# Side-chain choices for a minibinder against rhamnose mutarotase

The target was a rhamnose mutarotase from Basidiomycota, possibly a single domain of the protein. The site was a mostly helical surface that mixed charged side chains with hydrophobic ones.

Target sequence: MPASQPKRVCQIVKLKPESEAEYKQVHAAVWPGVLAAIERAHIVDYSIHYYSPLHLLIANFKYVGNDYEKDMKSVADDPDTQRWWKLTDGMQESFIEGATGSGKDIPWWQELEEVFRFEGQRYSSSD

Starting 64-residue minibinder: VKLENFNAARVEGLARIGITPKILAAKAADMSPAQLRERRRLSKEGYETKDPAVLERLLELYRQ

Structure prediction before any mutation:
């Protein structure tokens, strides 16, 4: 049984300001196939926050699987997710030079360095 | 007369024509590449100009 601290990923991308309303609206009704792909990839506690002064989208999730690269590839290969990303990529601008979209060799979302974490015993799902 | 807030007017306009968030996501999935490009163009133009006529053209993409 896994006893190690789960991987946590925090990522950023810019939201085009003209797309703010639509972005929020579609995320109120994310397609079930997209959610299923996230769950199959062992991603839990997935959230996206928006900071409007910088047009900044901040994604954060916990990964509780055993093979991160394989699971992320399974997300990228999911047809519902690919269709979803075509929609959302058009609303966003990547911080990464050369990036052309989600699920490609050059990442679309910029990962951030974790500088502190405290999970607390009560909220740890592995315990 | 210019819109005070294009994003707020877009949300209100979509609601006025019966486009819920679930319907919005479904219709966006069915748009062709040309329709998606036009949506982006109108979104940018409407946001920059605050022109209600541009908003009405944008809403028309969802009435289909």
């Amino acid at each position: 049984m896994p006893a190690s601290q789960p991987k946590r990923v925090c990522q950023i991308v810019k939201l085009k300001p003209e797309s703010e309303a639509e972005y929020k609206q579609v995320h109120a009704a994310v397609w079930p196939g997209v959610l299923a792909a996230i769950e199959r990839a062992h991603i839990v506690d997935y959230s996206i926050h928006y900071y409007s002064p910088l047009h900044l989208l901040i994604a954060n999730f916990k990964y509780v699987g055993n093979d991160y690269e394989k699971d992320m590839k399974s997300v990228a290969d999911d047809p519902d997710t690919q269709r979803w990303w075509k929609l959302t990529d058009g609303m966003q601008e990547s911080f990464i030079e050369g990036a052309t979209g989600s699920g490609k060799d050059i990442p679309w979302w910029q990962e951030l360095e974790e500088v502190f974490r405290f999970e607390g015993q009560r909220y740890s799902s592995s315990d | 007369v210019k819109l005070e807030n294009f994003n707020a007017a877009r949300v209100e306009g979509l609601a006025r024509i019966g486009i819920t968030p679930k319907i919005l996501a479904a219709k966006a999935a069915d748009m062709s590449p040309a329709q998606l490009r036009e949506r982006r163009r109108l979104s940018k133009e409407g946001y920059e100009t605050k022109d209600p006529a541009v908003l009405e053209r944008l809403l028309e993409l969802y009435r289909q």

All structures here were modeled, and the effects on binding are estimates that have not been tested experimentally. Each variant was built from and compared with the current lead, meaning the best design up to that point. Substitutions always refer to the binder.

## Helices 1 and 2 along target P17 to W31

The first variant, A25Y+A28G in helix 2, was predicted to diminish binding. Binder A25 had rested against target V26 and binder A28 against target L87, but the variant could not be placed reliably on the target. Tyrosine may have been too bulky, or glycine may have cost packing and helix stability. The starting design remained the lead.

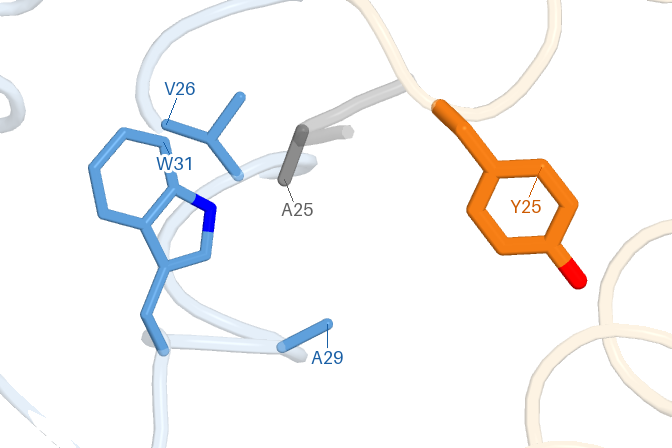
A25Y is overlaid on the earlier design's pose, with the old side chain in gray, the new one in orange and target V26, A29 and W31 in blue. Dashes in these pictures mark polar contacts in a single prediction; the text goes by what most predictions agree on, which may be fewer bonds.

With N7M in helix 1, predicted affinity was lower. Binder N7 had hydrogen-bonded to the backbone of target P17, which a methionine side chain cannot do in the same way. Losing that bond is a plausible cause, although there was no dependable model of the new complex to check.

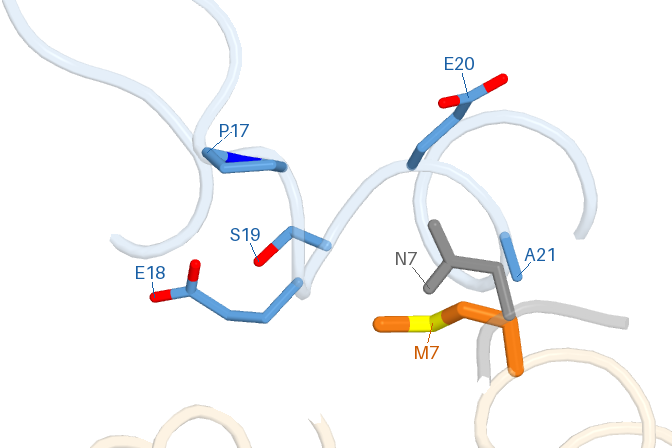
N7M is shown beside target P17 through A21.

L24A+A53K underperformed in silico. Binder L24 in helix 2 had lain against target Q25 and V26, whereas binder A53 in helix 4 had no consistent contact. The variant's binding mode was uncertain, but trimming the leucine's hydrophobic surface seems the likelier cause.

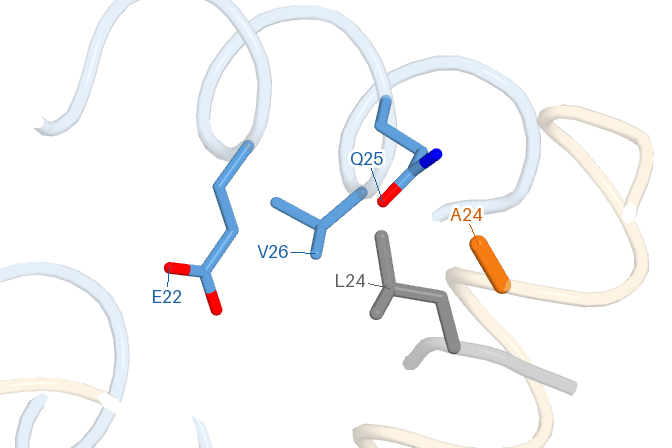
L24A appears with target E22, Q25 and V26.

Enlarging two helix 2 side chains with L24Y+A28I also lowered predicted affinity. The original leucine had met target Q25 and V26, and the alanine had met target L87. No convincing complex emerged, so crowding was possible but could not be assigned to either substitution.

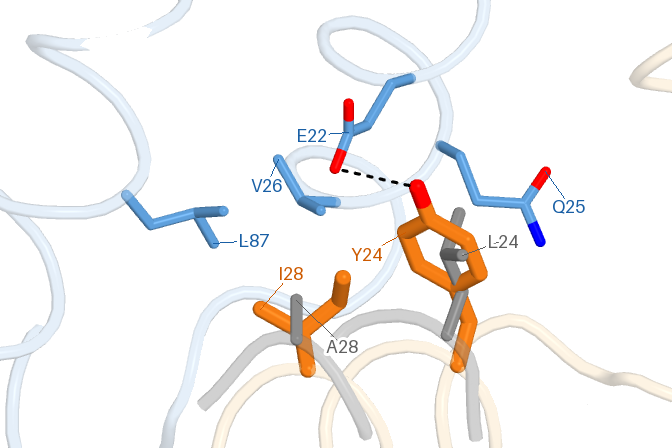
L24Y+A28I is drawn with target E22, Q25, V26 and L87.

P21A+K44R+E45Q left predicted binding about the same. In helix 2, binder P21 had leaned on target Q25, while alanine only grazed target Q25, A28 and A29. In helix 3, binder R44 kept the lysine's contact with target E18 and added a salt bridge, and position 45 had no steady partner either way. A small gain may have offset a small loss, and none of these substitutions was kept.

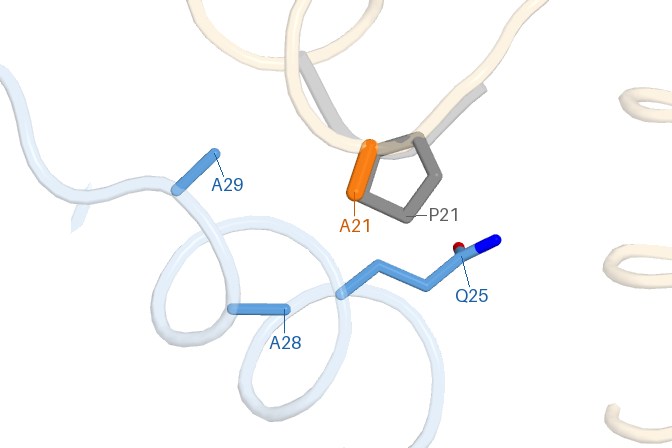
P21A is shown near target Q25, A28 and A29.

N7K+R39Y was predicted to weaken binding. It replaced both the asparagine bonded to the backbone of target P17 and the helix 3 arginine paired with target E22. The new contacts could not be established, but tyrosine cannot supply a positive charge, so the lost salt bridge may have contributed.

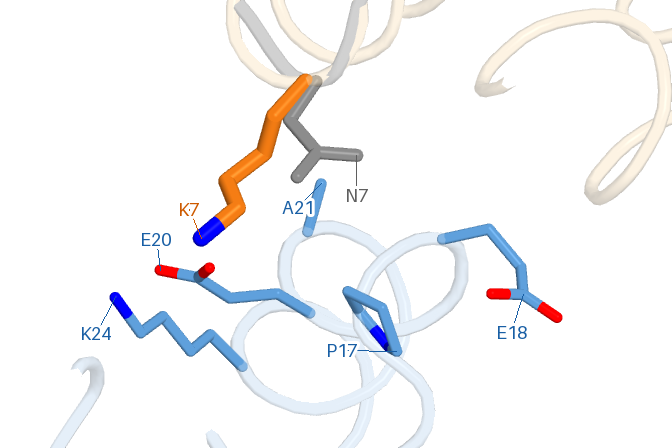
N7K is superimposed on the earlier pose beside target P17, E18, E20, A21 and K24.

The triple substitution L24R+A29I+R40Y underperformed the starting design in silico. Binder L24 had contacted target Q25 and V26, binder A29 had touched target W31, and binder R40 had reached target G90. Charge near the valine or branching near the tryptophan could have been unfavorable, but without a trustworthy pose the cause stayed open.

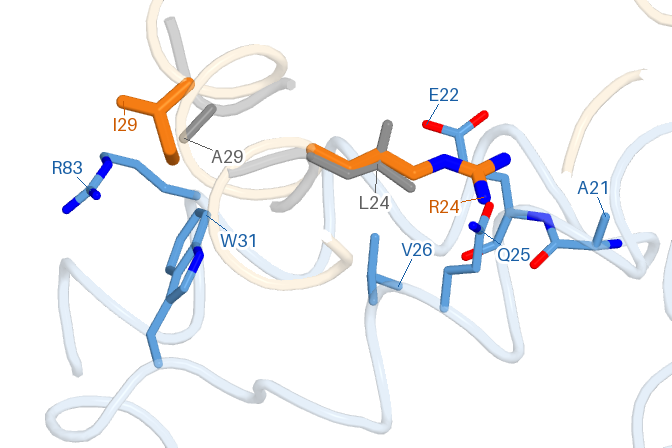
A29I and L24R are laid onto the earlier pose near target E22, Q25, V26, W31 and R83.

A28I alone was predicted to boost binding greatly, and it became the current lead. Like the alanine, isoleucine sat against target L87, but it offered more hydrophobic surface. Elsewhere, binder L14 and L24 gained contact with target E22 and binder A25 with target W31, while binder R40 left target G90. Better filling of the space beside the target leucine probably helped seat helix 2. The result also pointed to L24Y as the liability in the earlier pair.

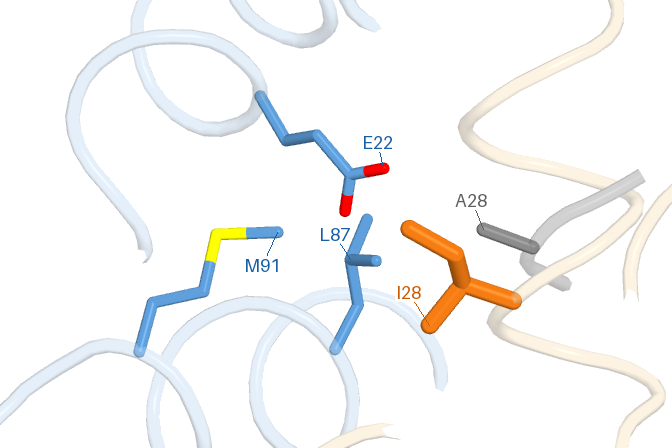
A28I is shown among target E22, L87 and M91.

## Around target P17, E18 and E22

Predicted affinity was far lower for R39H+Y47H+Y62N. In the lead, target E22 had received a salt bridge from binder R39 and a hydrogen bond from binder Y62 in helix 4, while binder Y47 in helix 3 covered target P17 and E18. The variant had no reliable placement. All the replacements were shorter, and histidine is mostly neutral, so both reach and charge pairing may have suffered.

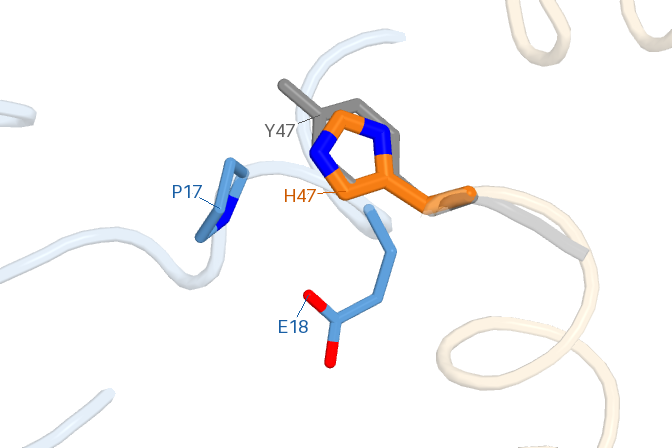
Y47H is overlaid on the earlier pose next to target P17 and E18.

R39K+Y47L outperformed the current lead in silico and replaced it. Lysine preserved the salt bridge to target E22 and also lay against that residue, while leucine still covered target P17 and E18. Binder P21, I28 and K44 picked up contacts with target A28, E22 and E18, respectively. Meanwhile, binder N7 and R10 lost their hydrogen bonds to the target backbone, and binder L14 left target E22. Retaining a positive charge and a hydrophobic cover probably suited this patch, though neither substitution was tested alone.

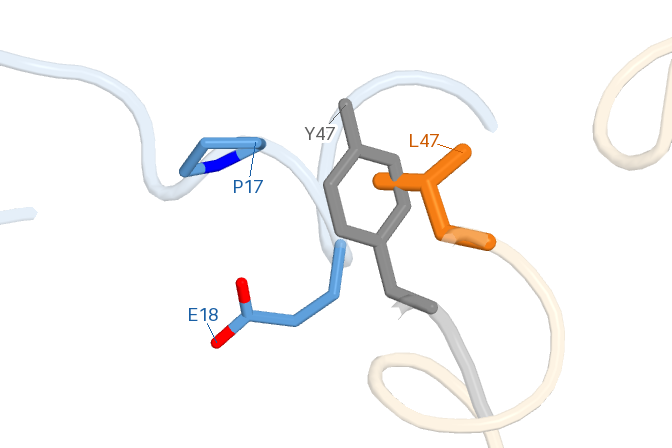
Y47L appears beside target P17 and E18.

The single substitution S43K in helix 3 was predicted to diminish binding sharply. The serine had fitted against target E18, and with lysine there the binder found no well-defined pose. A positive charge near glutamate looks attractive on paper, but this position probably had too little room for a long side chain.

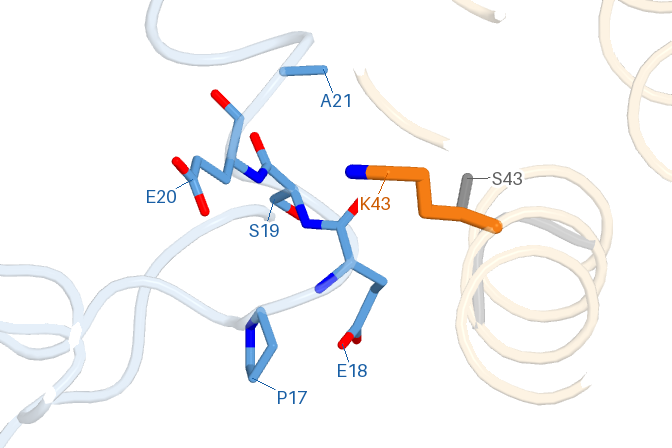
S43K is placed on the earlier pose alongside target P17 through A21.

K22V+L47K+Y62K underperformed by a wide margin in silico. Binder K22 had only brushed target A29, whereas binder L47 had covered target P17 and E18 and binder Y62 had hydrogen-bonded to target E22. The new arrangement was uncertain, but the result suggested that extra lysines near the acidic patch were no substitute for those fitted contacts.

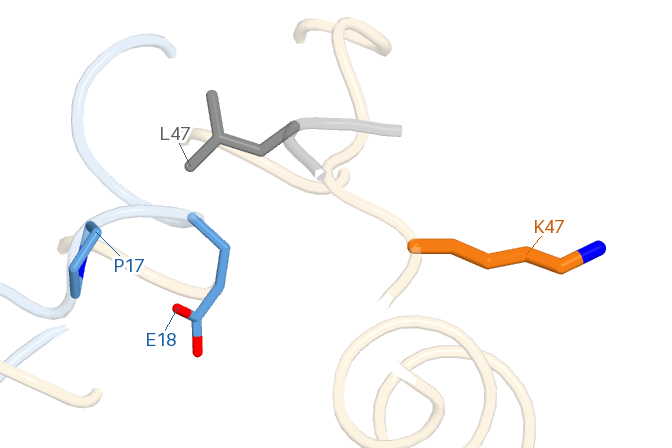
L47K is superimposed on the earlier pose with target P17 and E18.

R10L in helix 1 made essentially no difference to predicted affinity, and the lead stayed as it was. Leucine gave up the arginine's salt bridge to target E22 but remained against that side chain, and binder R40 regained contact with target G90. The bridge may have been dispensable because binder K39 already paired with the same glutamate.

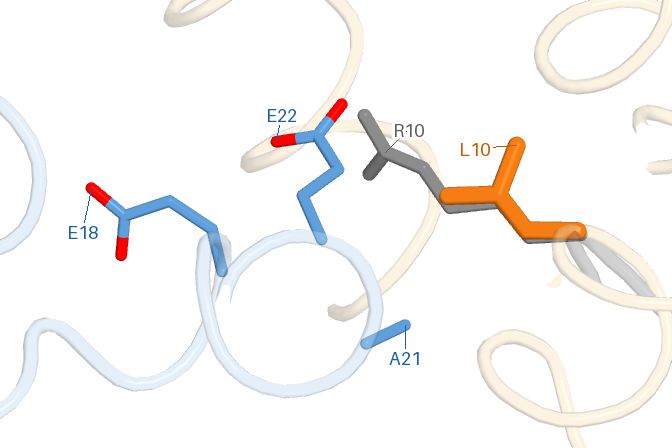
R10L is drawn with target E18, A21 and E22.

For R10L+K39R, predicted affinity was lower. Binder L10 now only skimmed target A21 and E22. Binder R39 kept the salt bridge to target E22 and added a hydrogen bond to target S19, but lacked the lysine's close packing. Binder I28 also reached target M91, and binder Y62 settled against target E22. Since R10L alone had been neutral, the comparison favored lysine at 39 in this background, perhaps because it fitted the glutamate more snugly.

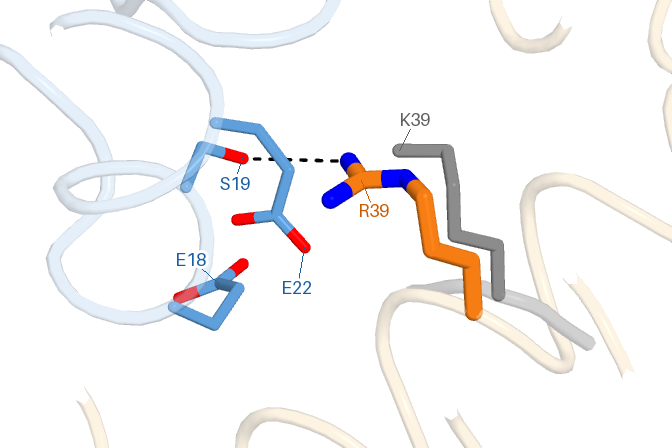
K39R is shown near target E18, S19 and E22.

## The W31, R83 and L87 patch of the target and the helix 1 edge

L24F+A29L in helix 2 was predicted to diminish binding. Phenylalanine kept the leucine's contacts with target E22, Q25 and V26, and binder L29 touched target L87 as well as W31. However, binder V11 lost contact with target Q25, and binder D30 lost its salt bridge to target R83. The larger side chains may have shifted the binder enough to disturb those interactions.

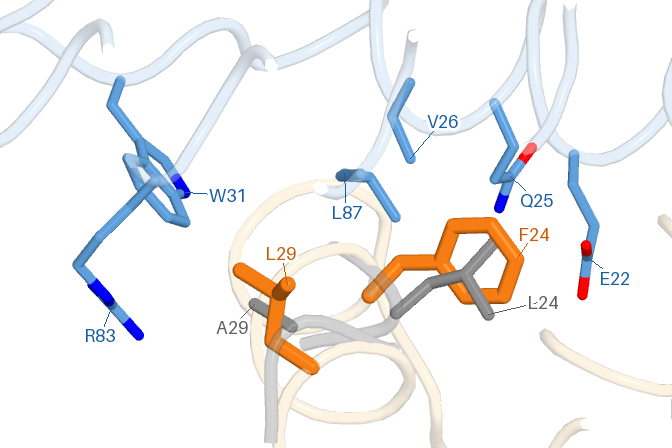
L24F+A29L appears with target E22, Q25, V26, W31, R83 and L87.

R10L+A26E+L47Y gave higher predicted affinity and became the current lead. Binder A26 in helix 2 had scarcely reached target W31 and R83, whereas glutamate lay against the tryptophan, hydrogen-bonded to it and formed a salt bridge with the arginine. Binder L10 traded the salt bridge to target E22 for packing across target A21 and E22, and Y47 covered target P17 and E18 as leucine had.

Binder N7 also hydrogen-bonded to the backbone of target P17 and A21 and touched target E20, while binder V11 and I28 lost contact with target Q25 and E22, respectively. A carboxylate suits both an indole NH and an arginine, making A26E an appealing explanation, but no variant isolated it.

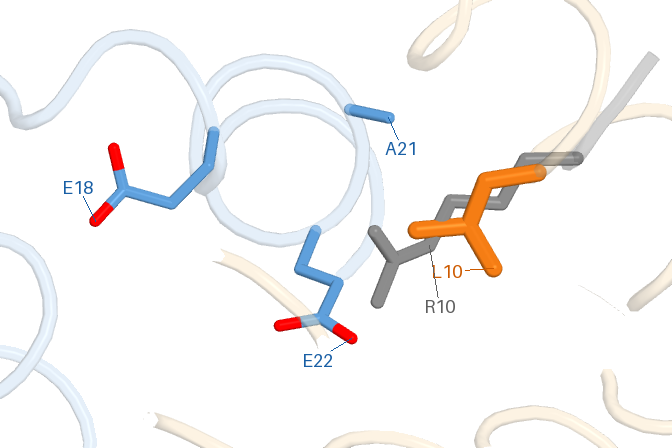
R10L is shown beside target E18, A21 and E22.

F6K+A25G greatly underperformed in silico. In helix 1, lysine replaced a marginal contact with target E18 by a hydrogen bond to its backbone. Binder A25 had nestled against target V26 and W31, which glycine hardly touched. Binder E26 lost its hydrogen bond to target W31, binder N7 exchanged its backbone bonds for one to target E20, and binder V11 regained target Q25. Losing the alanine's methyl group may have loosened helix 2, though F6K could also have contributed.

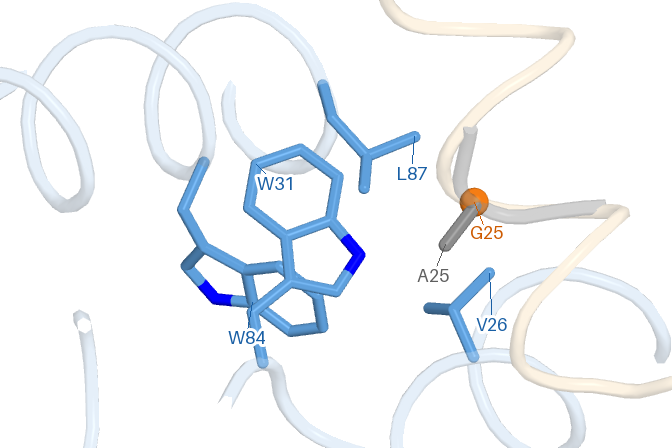
A25G is drawn among target V26, W31, W84 and L87.

With F6R+K22T+I28R, predicted affinity fell steeply. Binder R6 gained a hydrogen bond to the backbone of target E18, and threonine, like the lysine before it, only brushed target A29. Binder R28 still met target L87 and added a salt bridge to target E22, but binder N7 lost its backbone bonds and its contact with target E20. Possible causes were a charge in a hydrophobic spot and a disturbed helix 1, since both variants with a basic residue at 6 lost the same N7 bonds.

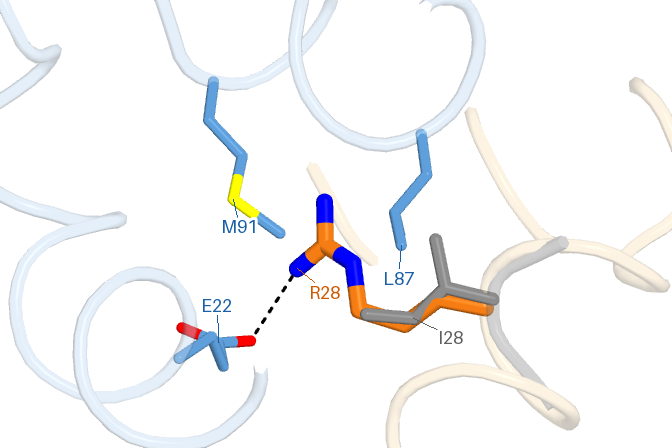
I28R appears with target E22, L87 and M91.

K22A performed on a par with the current lead in silico and was not adopted. Lysine and alanine both made only glancing contact with target A29, consistent with a peripheral role for this helix 2 position.

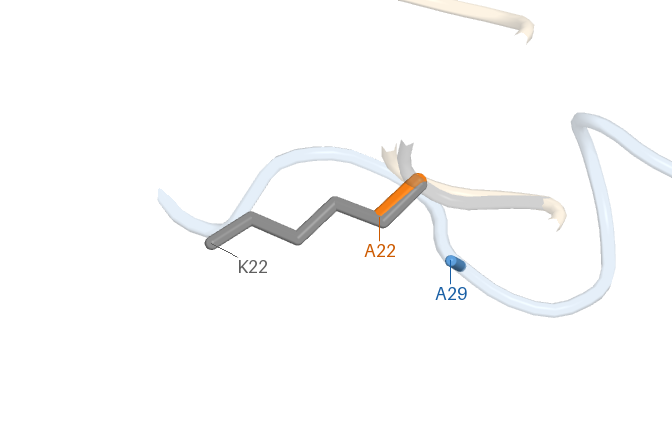
K22A is shown next to target A29.

## The interface as a whole

The best design was the lead produced by R10L+A26E+L47Y. Relative to the start it carried R10L+A26E+A28I+R39K, with position 47 back at tyrosine. Its predicted affinity was far higher than the starting design's, and its interface was modeled with confidence.

Final sequence: VKLENFNAALVEGLARIGITPKILAEKIADMSPAQLREKRRLSKEGYETKDPAVLERLLELYRQ

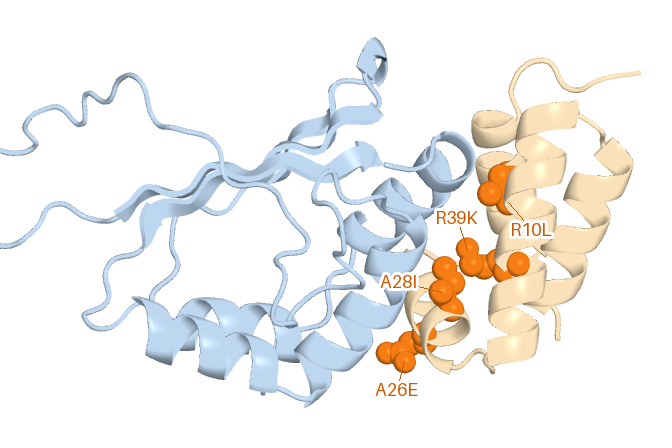
The final complex is shown with the target in pale blue, the binder in pale orange and the side chains that differ from the start as orange spheres.

On binder helix 2, the predictions favored closely sized hydrophobic side chains. Isoleucine at 28 against target L87 had the clearest support, accompanied by leucine at 24 and alanines at 25 and 29 over target V26 and W31. Acidic residues at binder 26 and 30 complemented target R83.

Around target E18 and E22, the favored binder had lysine at 39 for the salt bridge, tyrosine at 62 for a hydrogen bond, a small serine at 43, and tyrosine or leucine at 47. Asparagine at 7 supplied hydrogen bonds to the target backbone. Binder position 10 accepted arginine or leucine, and 22 accepted lysine or alanine.

The predictions argued most directly against lysine at binder 43 and methionine at 7. Combined substitutions also cautioned against replacing L24, putting glycine in helix 2, or adding positive charge at 6, 28, 47 or 62. Overall, they favored preserving a close fit, and an extra salt bridge or hydrogen bond did not reliably raise predicted affinity.